The target is a YgjP-like metallopeptidase domain-containing protein, and the sequence used here may be just one domain of it. The binding site is mostly helical, with a short stretch of strand and several loop residues alongside.

Target sequence: MITPEQFKEDVRAWAEEVGVEPKEIHLRRMKRKIGSCSSKGRLTFDRSLLEESDEMRSEAIIHELLHLKYPNHGTMFRILVDAYLRKGTVKRSGKERNSADEIV

The binder is a nanobody, which starts as: QVQLQESGGGLVQPGGSLRLSCAASGFTGEIFSSSWVRQAPGEGREWVSSIYDFTGATFYAKSVKGRFTIARDNVKNTLYLLMDSLKSDDTAVYYCAKFFYDGGSFRISWGQGTQVTVSS

Predicted structure:
């Protein structure tokens, strides 16, 4: 379990990696969503993410951040989610970034 | 209504094998990923493995890589976790989860869990 402050720091860290700047980051209780991205750059996440693993949180975070660049779930969106998830897994396994294998 | 149901857990000896299943029903939208997450008594949730549905790419926690295999059967709508070389540290409740997009909403669904106990 992490704090709301740590969660927002993680969102900002992923935002830097993805190359986007969300205008607002909110944690709320959401009934039918795990996250959303408004057309004005407002990210909202469900508070249940605070209790999840880093990897499950990262998937939700990356998904919403990429909507700042790609409003639809087209091929580029899906490939980039995969690439960033793979990149996050390498970092958490104790290996630092390998520039030859880095995607984006 | 979206449902996930795990099965295949049980008691095994160290070094043993199990196959977990997660049957999915009621998904009308687009599935982005399918995952296994475990929780041991008194511990937080630990991510085990994921498969990303579009590319079929698989991801594993360091603690299980080389021993566990995530797989899916899209005809049966079933996710599997093939567990080999089981250790006492693998004792946990195993949950499946799916991220999906339905009616303009990005959502996650969880199963109820299946117990795996590795004991001599």
């Amino acid at each position: 379990m992490i704090t709301p402050e740590q969660f927002k720091e993680d969102v900002r860290a992923w935002a830097e990696e993805v190359g986007v700047e969300p205008k607002e980051i909110h944690l709320r209780r959401m009934k039918r969503k795990i996250g959303s991205c408004s057309s004005k750059g407002r990210l909202t996440f469900d508070r249940s993410l605070l209790e999840e693993s880093d990897e499950m949180r990262s998937e939700a975070i990356i998904h919403e951040l990429l909507h700042l660049k790609y409003p639809n779930h087209g091929t580029m969106f899906r490939i980039l989610v995969d690439a960033y998830l793979r990149k996050g897994t390498v970092k958490r396994s104790g290996k630092e970034r390998n520039s030859a294998d880095e995607i984006v | 209504q979206v449902q996930l149901q795990e099965s295949g857990g049980g008691l095994v000896q160290p070094g043993g094998s199990l196959r977990l299943s997660c049957a999915a029903s009621g998904f009308t939208g687009e599935i982005f990923s399918s995952s296994w997450v475990r929780q041991a008594p008194g511990e937080g949730r630990e991510w085990v493995s994921s498969i990303y549905d579009f590319t079929g790419a698989t991801f594993y926690a360091k603690s299980v890589k080389g021993r566990f295999t995530i797989a899916r059967d899209n005809v049966k709508n079933t996710l599997y976790l093939l567990m080999d070389s089981l250790k006492s540290d693998d004792t946990a409740v195993y949950y499946c989860a799916k991220f999906f997009y339905d009616g303009g909403s990005f959502r996650i669904s969880w199963g109820q869990g299946t117990q795996v106990t590795v004991s001599s």

Residues are numbered sequentially along each chain, without an antibody numbering scheme. Every structure and binding effect here is computed, and none is measured.

At the outset, the nanobody's CDR1 loop lies by target Glu59, His63, His73 and Arg78. CDR2 follows the target helix carrying Thr75 through Arg86, CDR3 reaches target Arg32 through Ile34 and the nearby helical surface, and the framework meets target Glu52, Glu55 and Met56. Each round makes one replacement in the best design so far, called the parent sequence.

Round 1. Does F54L undermine what the parent sequence already does well against the target?

Result: Yes, predicted binding is weaker. In CDR2, the ring of Phe54 lies across target Thr75, Arg78 and Ile79, while leucine reaches only Arg78. It is still hydrophobic, but apparently too small to span this patch of helix. Phe54 stays.

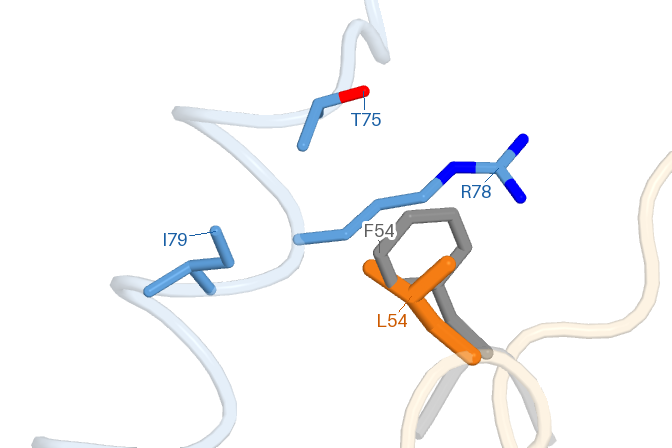
F54L, with the old side chain in gray, the new one in orange, and target Thr75, Arg78 and Ile79 in blue. Throughout, dashed lines are the polar contacts of just the one model drawn; a bond that most other predictions lack is treated as absent in the text.

Round 2. Is predicted binding lower or higher after G104S?

Result: Higher, and G104S joins the parent sequence. Neither glycine nor serine at this CDR3 position keeps a lasting contact with the target, although elsewhere binder Phe59 now meets target Thr89. Serine allows less backbone freedom and might steady the loop, but the contacts offer no direct explanation.

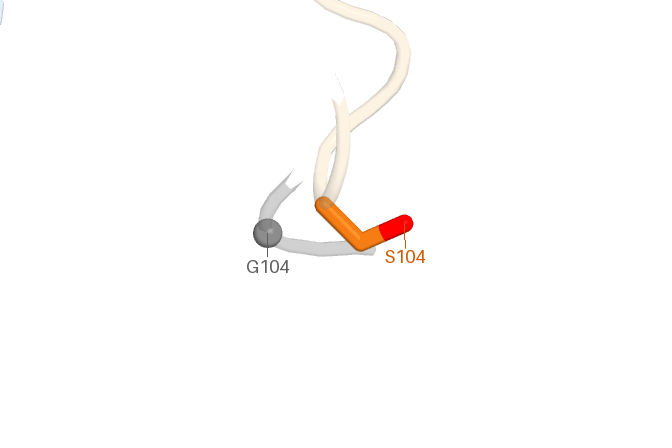
G104S, with no target residue near enough to be drawn.

Round 3. Does F106L reduce how well the binder holds onto the target?

Result: Yes, the modelled hold is reduced. Phe106 in CDR3 hydrogen-bonds backbone to backbone with target Ile34 and nestles against Ile34, Ala60 and His63. Leucine keeps those partners and adds a backbone bond to target Gly35. Since no partner is lost, the likely difference is fit: a flat ring may fill the space better than a branched chain.

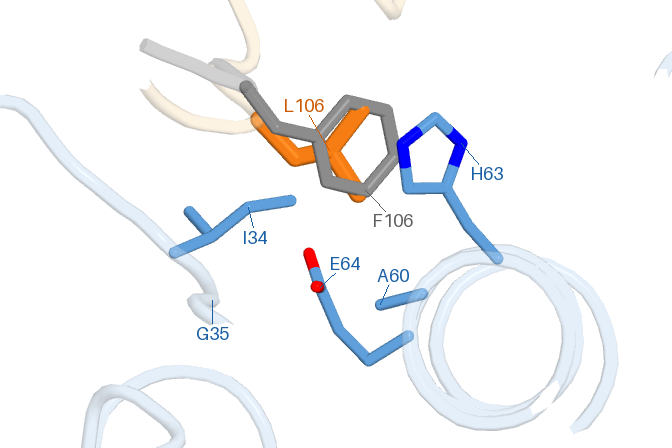
F106L among target Ile34, Gly35, Ala60, His63 and Glu64.

Round 4. Does F99Y undercut the parent sequence's predicted binding?

Result: No, it keeps pace. Tyrosine preserves this CDR3 ring's contacts with target Ile34, Met56, Glu59 and Ala60, and adds a hydrogen bond to the Met56 backbone. That bond may only repay the cost of taking the hydroxyl out of water. With no clear gain, Phe99 stays.

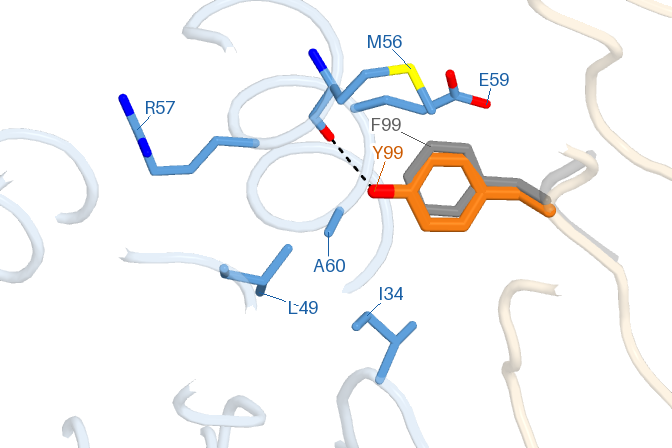
F99Y and its target neighbours, including Ile34, Met56, Glu59 and Ala60.

Round 5. After T58Y, is binding expected to be lower or higher?

Result: Neither; the prediction is essentially the same. Thr58 in CDR2 only grazes target Glu96, whereas the longer tyrosine rests against Val104, the last residue of the target chain. Chain ends are often mobile, so a contact there may be worth little. The replacement is not kept.

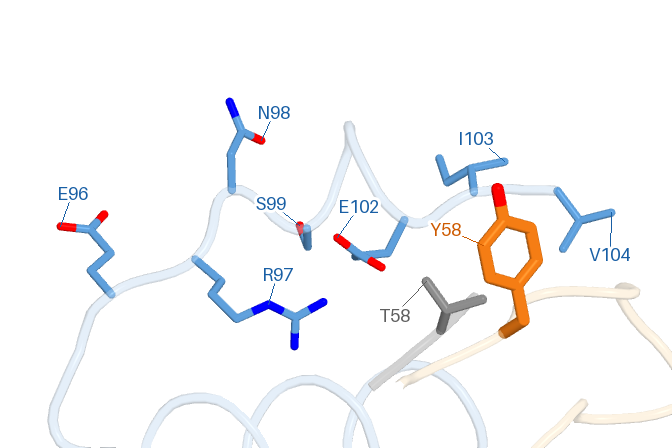
T58Y beside the end of the target chain, including Glu96, Glu102, Ile103 and Val104.

Round 6. Does G56F loosen the binder's hold on the target?

Result: Yes, the predicted hold is looser. Gly56 in CDR2 has no stable partner on the target, and phenylalanine finds none either, so contacts do not account for the drop. A bulky ring with nowhere to settle may simply burden the loop.

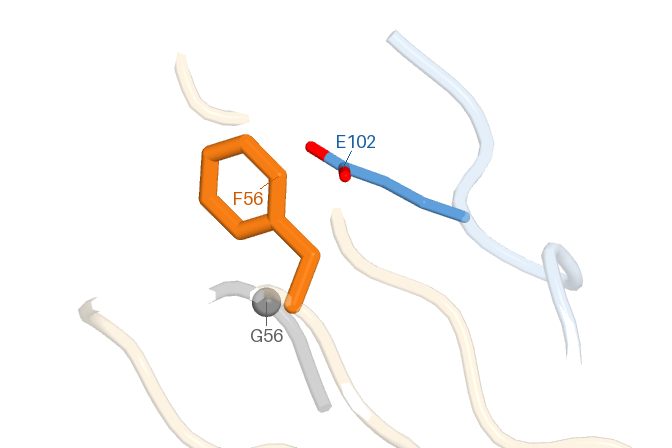
G56F near target Glu102.

Round 7. Does G56N undermine what the parent sequence does well?

Result: No, computed binding stays about level, and Gly56 is retained. Asparagine also makes no persistent target contact. It is polar and can adopt some of the backbone angles typical of glycine, which could be why it is tolerated where phenylalanine is not.

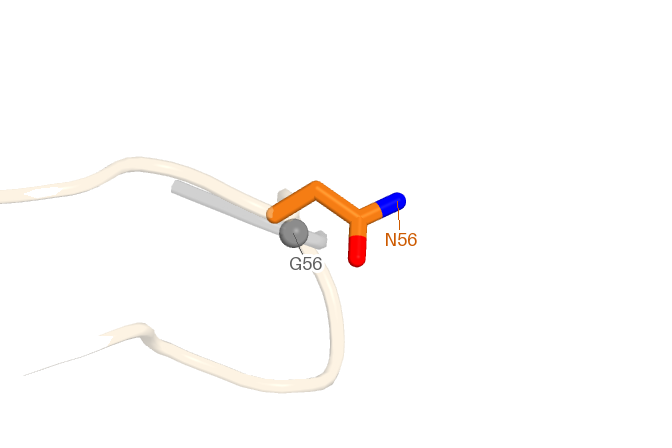
G56N, with no target residue within drawing distance.

Round 8. Does predicted binding fall or rise with R107S?

Result: Neither; it is about the same. Arg107 in CDR3 leans on target Arg32 and hydrogen-bonds to its backbone, at the price of bringing positive charges together. Serine merely brushes target Arg32, Lys33 and Ile34. Binder Thr55 also loses its hydrogen bond to target Asp82, and binder Phe99 its contact with Ile34. Relief from repulsion may offset these losses. Arg107 stays.

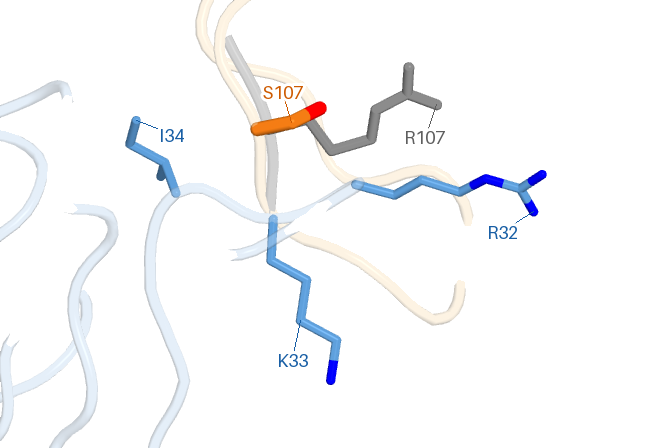
R107S alongside target Arg32, Lys33 and Ile34.

Round 9. Does F106T reduce the binder's grip?

Result: Yes, the modelled grip is greatly reduced. Threonine makes backbone bonds with target Ile34 and Gly35 and a hydrogen bond to Glu64. It still touches Ile34, but gives up the ring's contacts with Ala60 and His63. The whole binder shifts, and its Phe54 leaves target Thr75 and Ile79 for His73. New polar bonds seem a poor substitute for the ring's bulk.

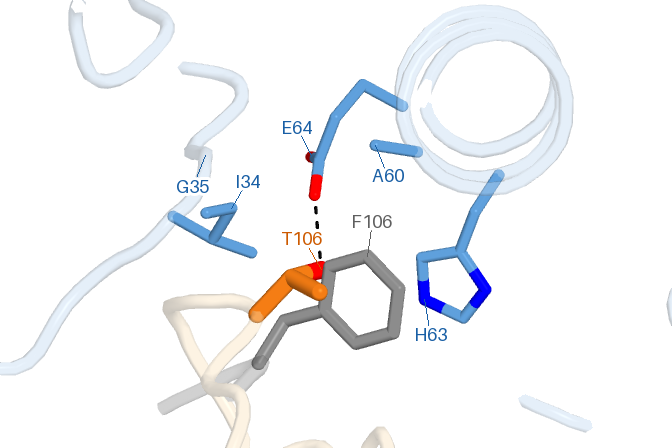
F106T with target Ile34, Gly35, Ala60, His63 and Glu64.

Round 10. Does F106I undermine the parent sequence's binding?

Result: Yes, and the predicted loss is large. Isoleucine keeps the backbone bond to target Ile34 and touches Ile34 and His63, but misses Ala60, and the binder again changes position. Hydrophobicity alone appears insufficient. Both isoleucine and threonine branch close to the backbone and lose Ala60, which may explain why they cost more than leucine.

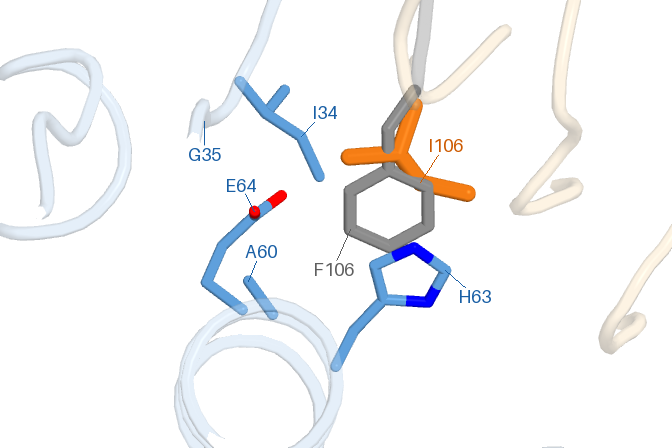
F106I surrounded by target Ile34, Gly35, Ala60, His63 and Glu64.

Round 11. Is computed binding lower or higher after R107F?

Result: Lower. Phenylalanine lies against target Arg32 and Lys33 but lacks arginine's hydrogen bond to the Arg32 backbone. Serine gives up that bond without a penalty, so its loss alone cannot explain the result.

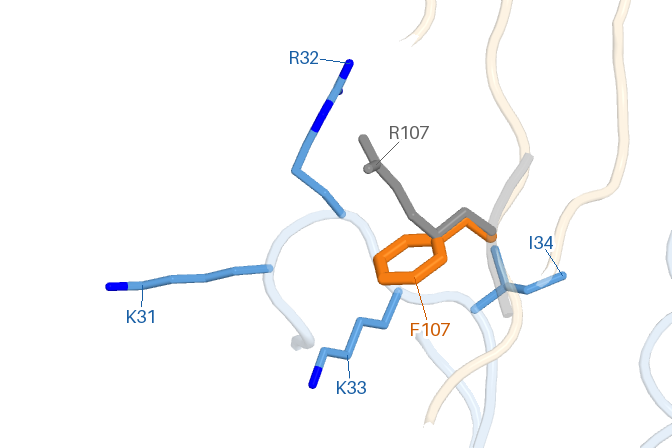
R107F next to target Lys31, Arg32, Lys33 and Ile34.

Round 12. Does F32Y reduce how well the binder holds on?

Result: Yes, the predicted hold is far weaker. In the parent sequence, Phe32 of CDR1 sits among target His63, His73 and Arg78. Tyrosine keeps His63 and Arg78, adds target Phe77, and trades the close fit against His73 for a hydrogen bond. Binder Tyr52 also loses touch with target Asp82. Making room for the hydroxyl may unseat a well-placed ring.

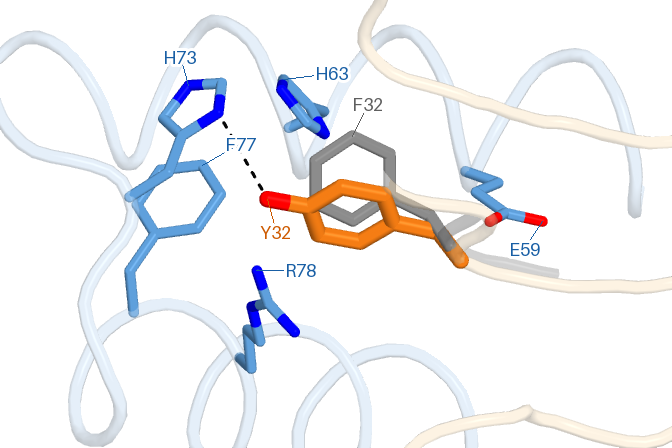
F32Y among target Glu59, His63, His73, Phe77 and Arg78.

Round 13. Does I31D erode what the parent sequence already achieves?

Result: Yes, modelled binding drops sharply. Ile31 in CDR1 makes only glancing contact with target Arg78. Aspartate hydrogen-bonds to that arginine through its own backbone, without forming a salt bridge, while binder Phe99 loses target Ile34. These changes hardly explain so large a drop. Perhaps isoleucine supports the loop's shape in a way a charged residue cannot.

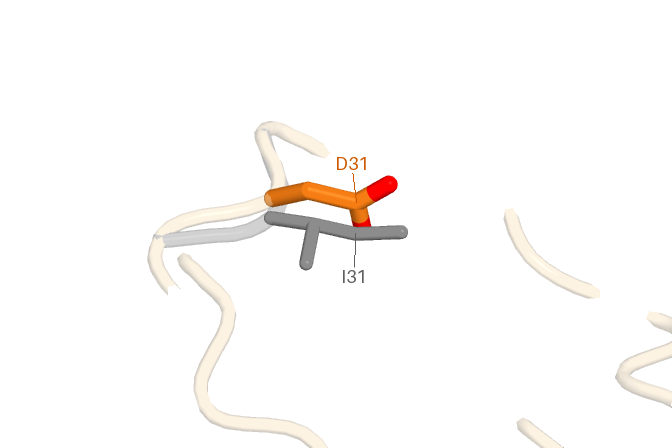
I31D, with no target residue close enough to appear.

Round 14. Is binding predicted to be lower or higher after F54V?

Result: Lower. Like leucine, valine keeps target Arg78 but loses Thr75 and Ile79. A new hydrogen bond from binder Tyr52 to the Arg78 backbone does not make up the difference. Both replacements suggest that this helix suits the broad face of a ring.

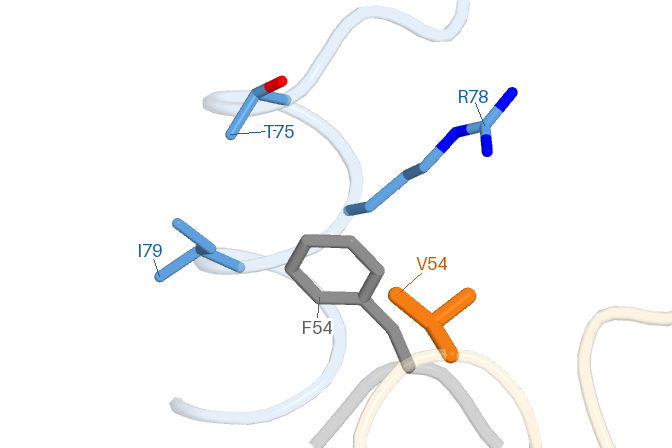
F54V facing target Thr75, Arg78 and Ile79.

Round 15. Does R107W weaken the binder's hold?

Result: No, the computed hold is essentially unaffected. Tryptophan drops the bond to the target Arg32 backbone and rests against Arg32 and Lys33, while a few contacts change elsewhere. Aromatic rings can pair well with positive side chains, but phenylalanine has the same partners and fares worse, a difference the contacts leave unexplained. The parent sequence keeps Arg107.

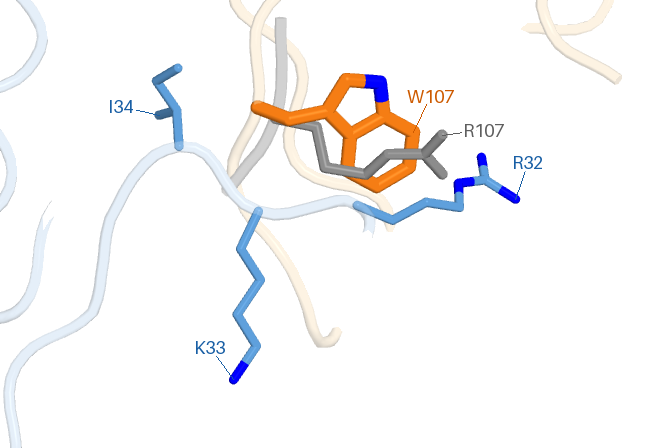
R107W beside target Arg32, Lys33 and Ile34.

Round 16. Does F32A undermine the parent sequence against the target?

Result: Yes, predicted binding is far weaker. Alanine loses the ring's contacts with target His63, His73 and Arg78 and establishes none of its own. Binder Tyr101 now reaches His63, but apparently cannot stand in for the missing ring.

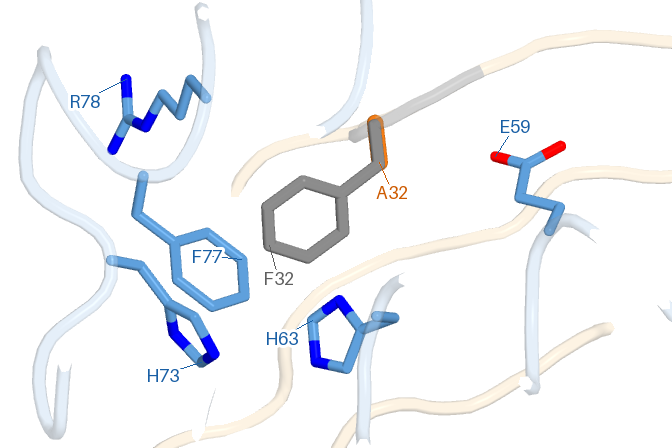
F32A with target Glu59, His63, His73, Phe77 and Arg78.

Round 17. Is modelled binding lower or higher after A57S?

Result: Higher, and A57S joins G104S in the parent sequence. Ala57 in CDR2 only skims target Asp82 and Arg86, whereas serine hydrogen-bonds to both. A hydroxyl can donate and accept hydrogen bonds, which probably suits this pair of opposite charges while adding little bulk. Binder Trp47 also gains contact with target Met56.

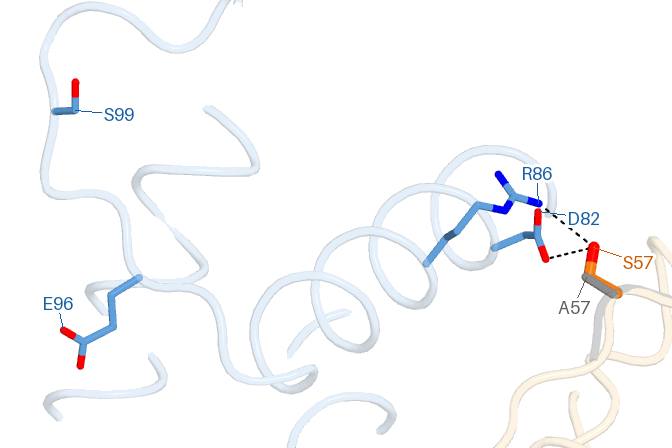
A57S near target Asp82, Arg86, Glu96 and Ser99.

Round 18. With Ser57 now in the binder, does F106L reduce its hold on the target?

Result: Yes, the predicted hold is again reduced. Leucine retains the backbone bond to target Ile34 and the contacts with Ile34, Ala60 and His63, and binder Arg107 regains a bond to the target Arg32 backbone. The same setback in a second parent sequence supports the idea that the ring's shape matters.

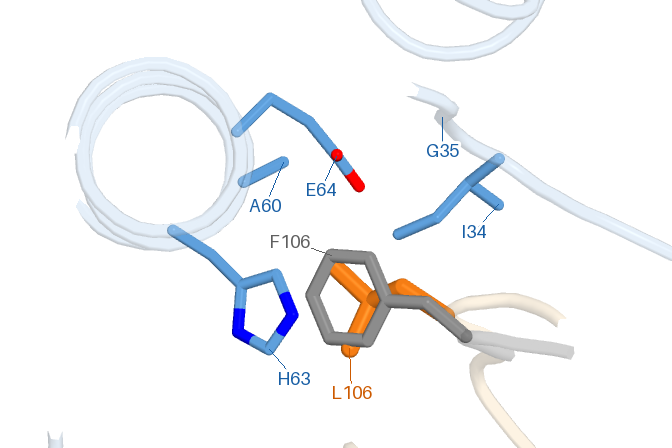
F106L in the Ser57 binder, with target Ile34, Gly35, Ala60, His63 and Glu64.

Round 19. Does F32I undermine what the parent sequence does well?

Result: Yes, computed binding falls a long way. Isoleucine loses target His63, His73 and Arg78 and scarcely reaches Glu59. Binder Tyr101 gains hydrogen bonds to target His63 and His67, while binder Phe54 loses target Ile79. Taken with tyrosine and alanine, this points to a space closely matched to phenylalanine, which stays.

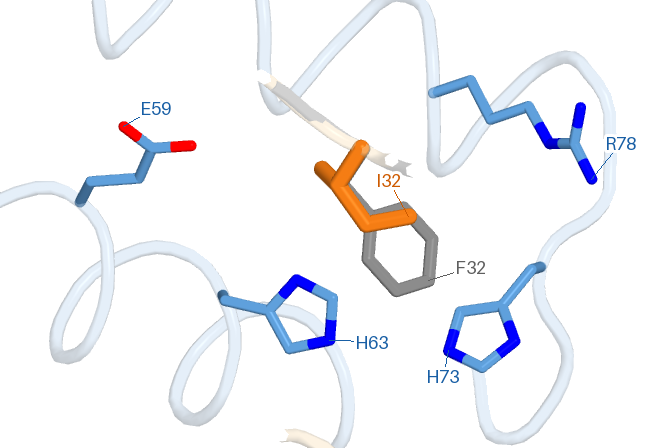
F32I among target Glu59, His63, His73 and Arg78.

The best design overall is A57S+G104S, which is predicted to bind far better than the starting nanobody and has a confidently modelled interface.

Final sequence: QVQLQESGGGLVQPGGSLRLSCAASGFTGEIFSSSWVRQAPGEGREWVSSIYDFTGSTFYAKSVKGRFTIARDNVKNTLYLLMDSLKSDDTAVYYCAKFFYDGSSFRISWGQGTQVTVSS

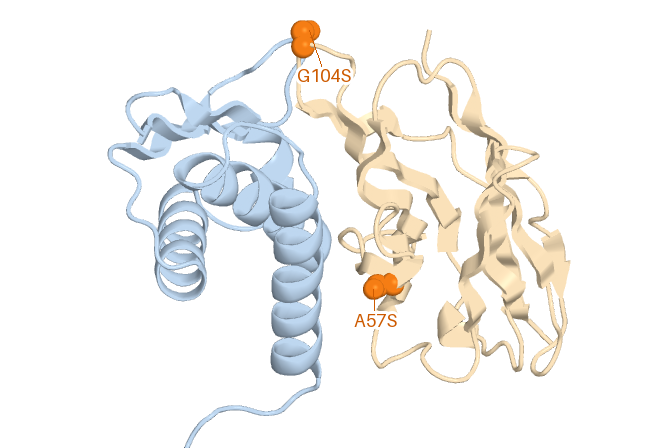
The final complex, with the target in pale blue, the binder in pale orange and the A57S+G104S side chains as orange spheres.

So what does this target want from a binder? The predictions favor phenylalanine at three binder positions: Phe32 against target His63, His73 and Arg78; Phe106 against target Ile34, Ala60 and His63; and Phe54 across target Thr75, Arg78 and Ile79. At binder position 99, phenylalanine and tyrosine do about equally well. Around these rings, the models retain salt bridges from binder Glu30 to target Arg78 and from binder Arg45 to target Glu52, plus framework contacts around target Met56, although no round tests them.

The predicted gains come from serines: one at binder position 57, bonding to target Asp82 and Arg86, and one at 104, which may act indirectly. Binder position 58 tolerates tyrosine, 56 tolerates asparagine, and 107 tolerates serine or tryptophan.

The predictions argue against shrinking the binder's rings at 32, 54 or 106, adding a hydroxyl to Phe32, replacing Ile31 with aspartate, or putting phenylalanine at 56 or 107. They favor keeping well-fitted rings intact, even where a replacement offers extra hydrogen bonds, and adding a small polar group where partners already lie within reach.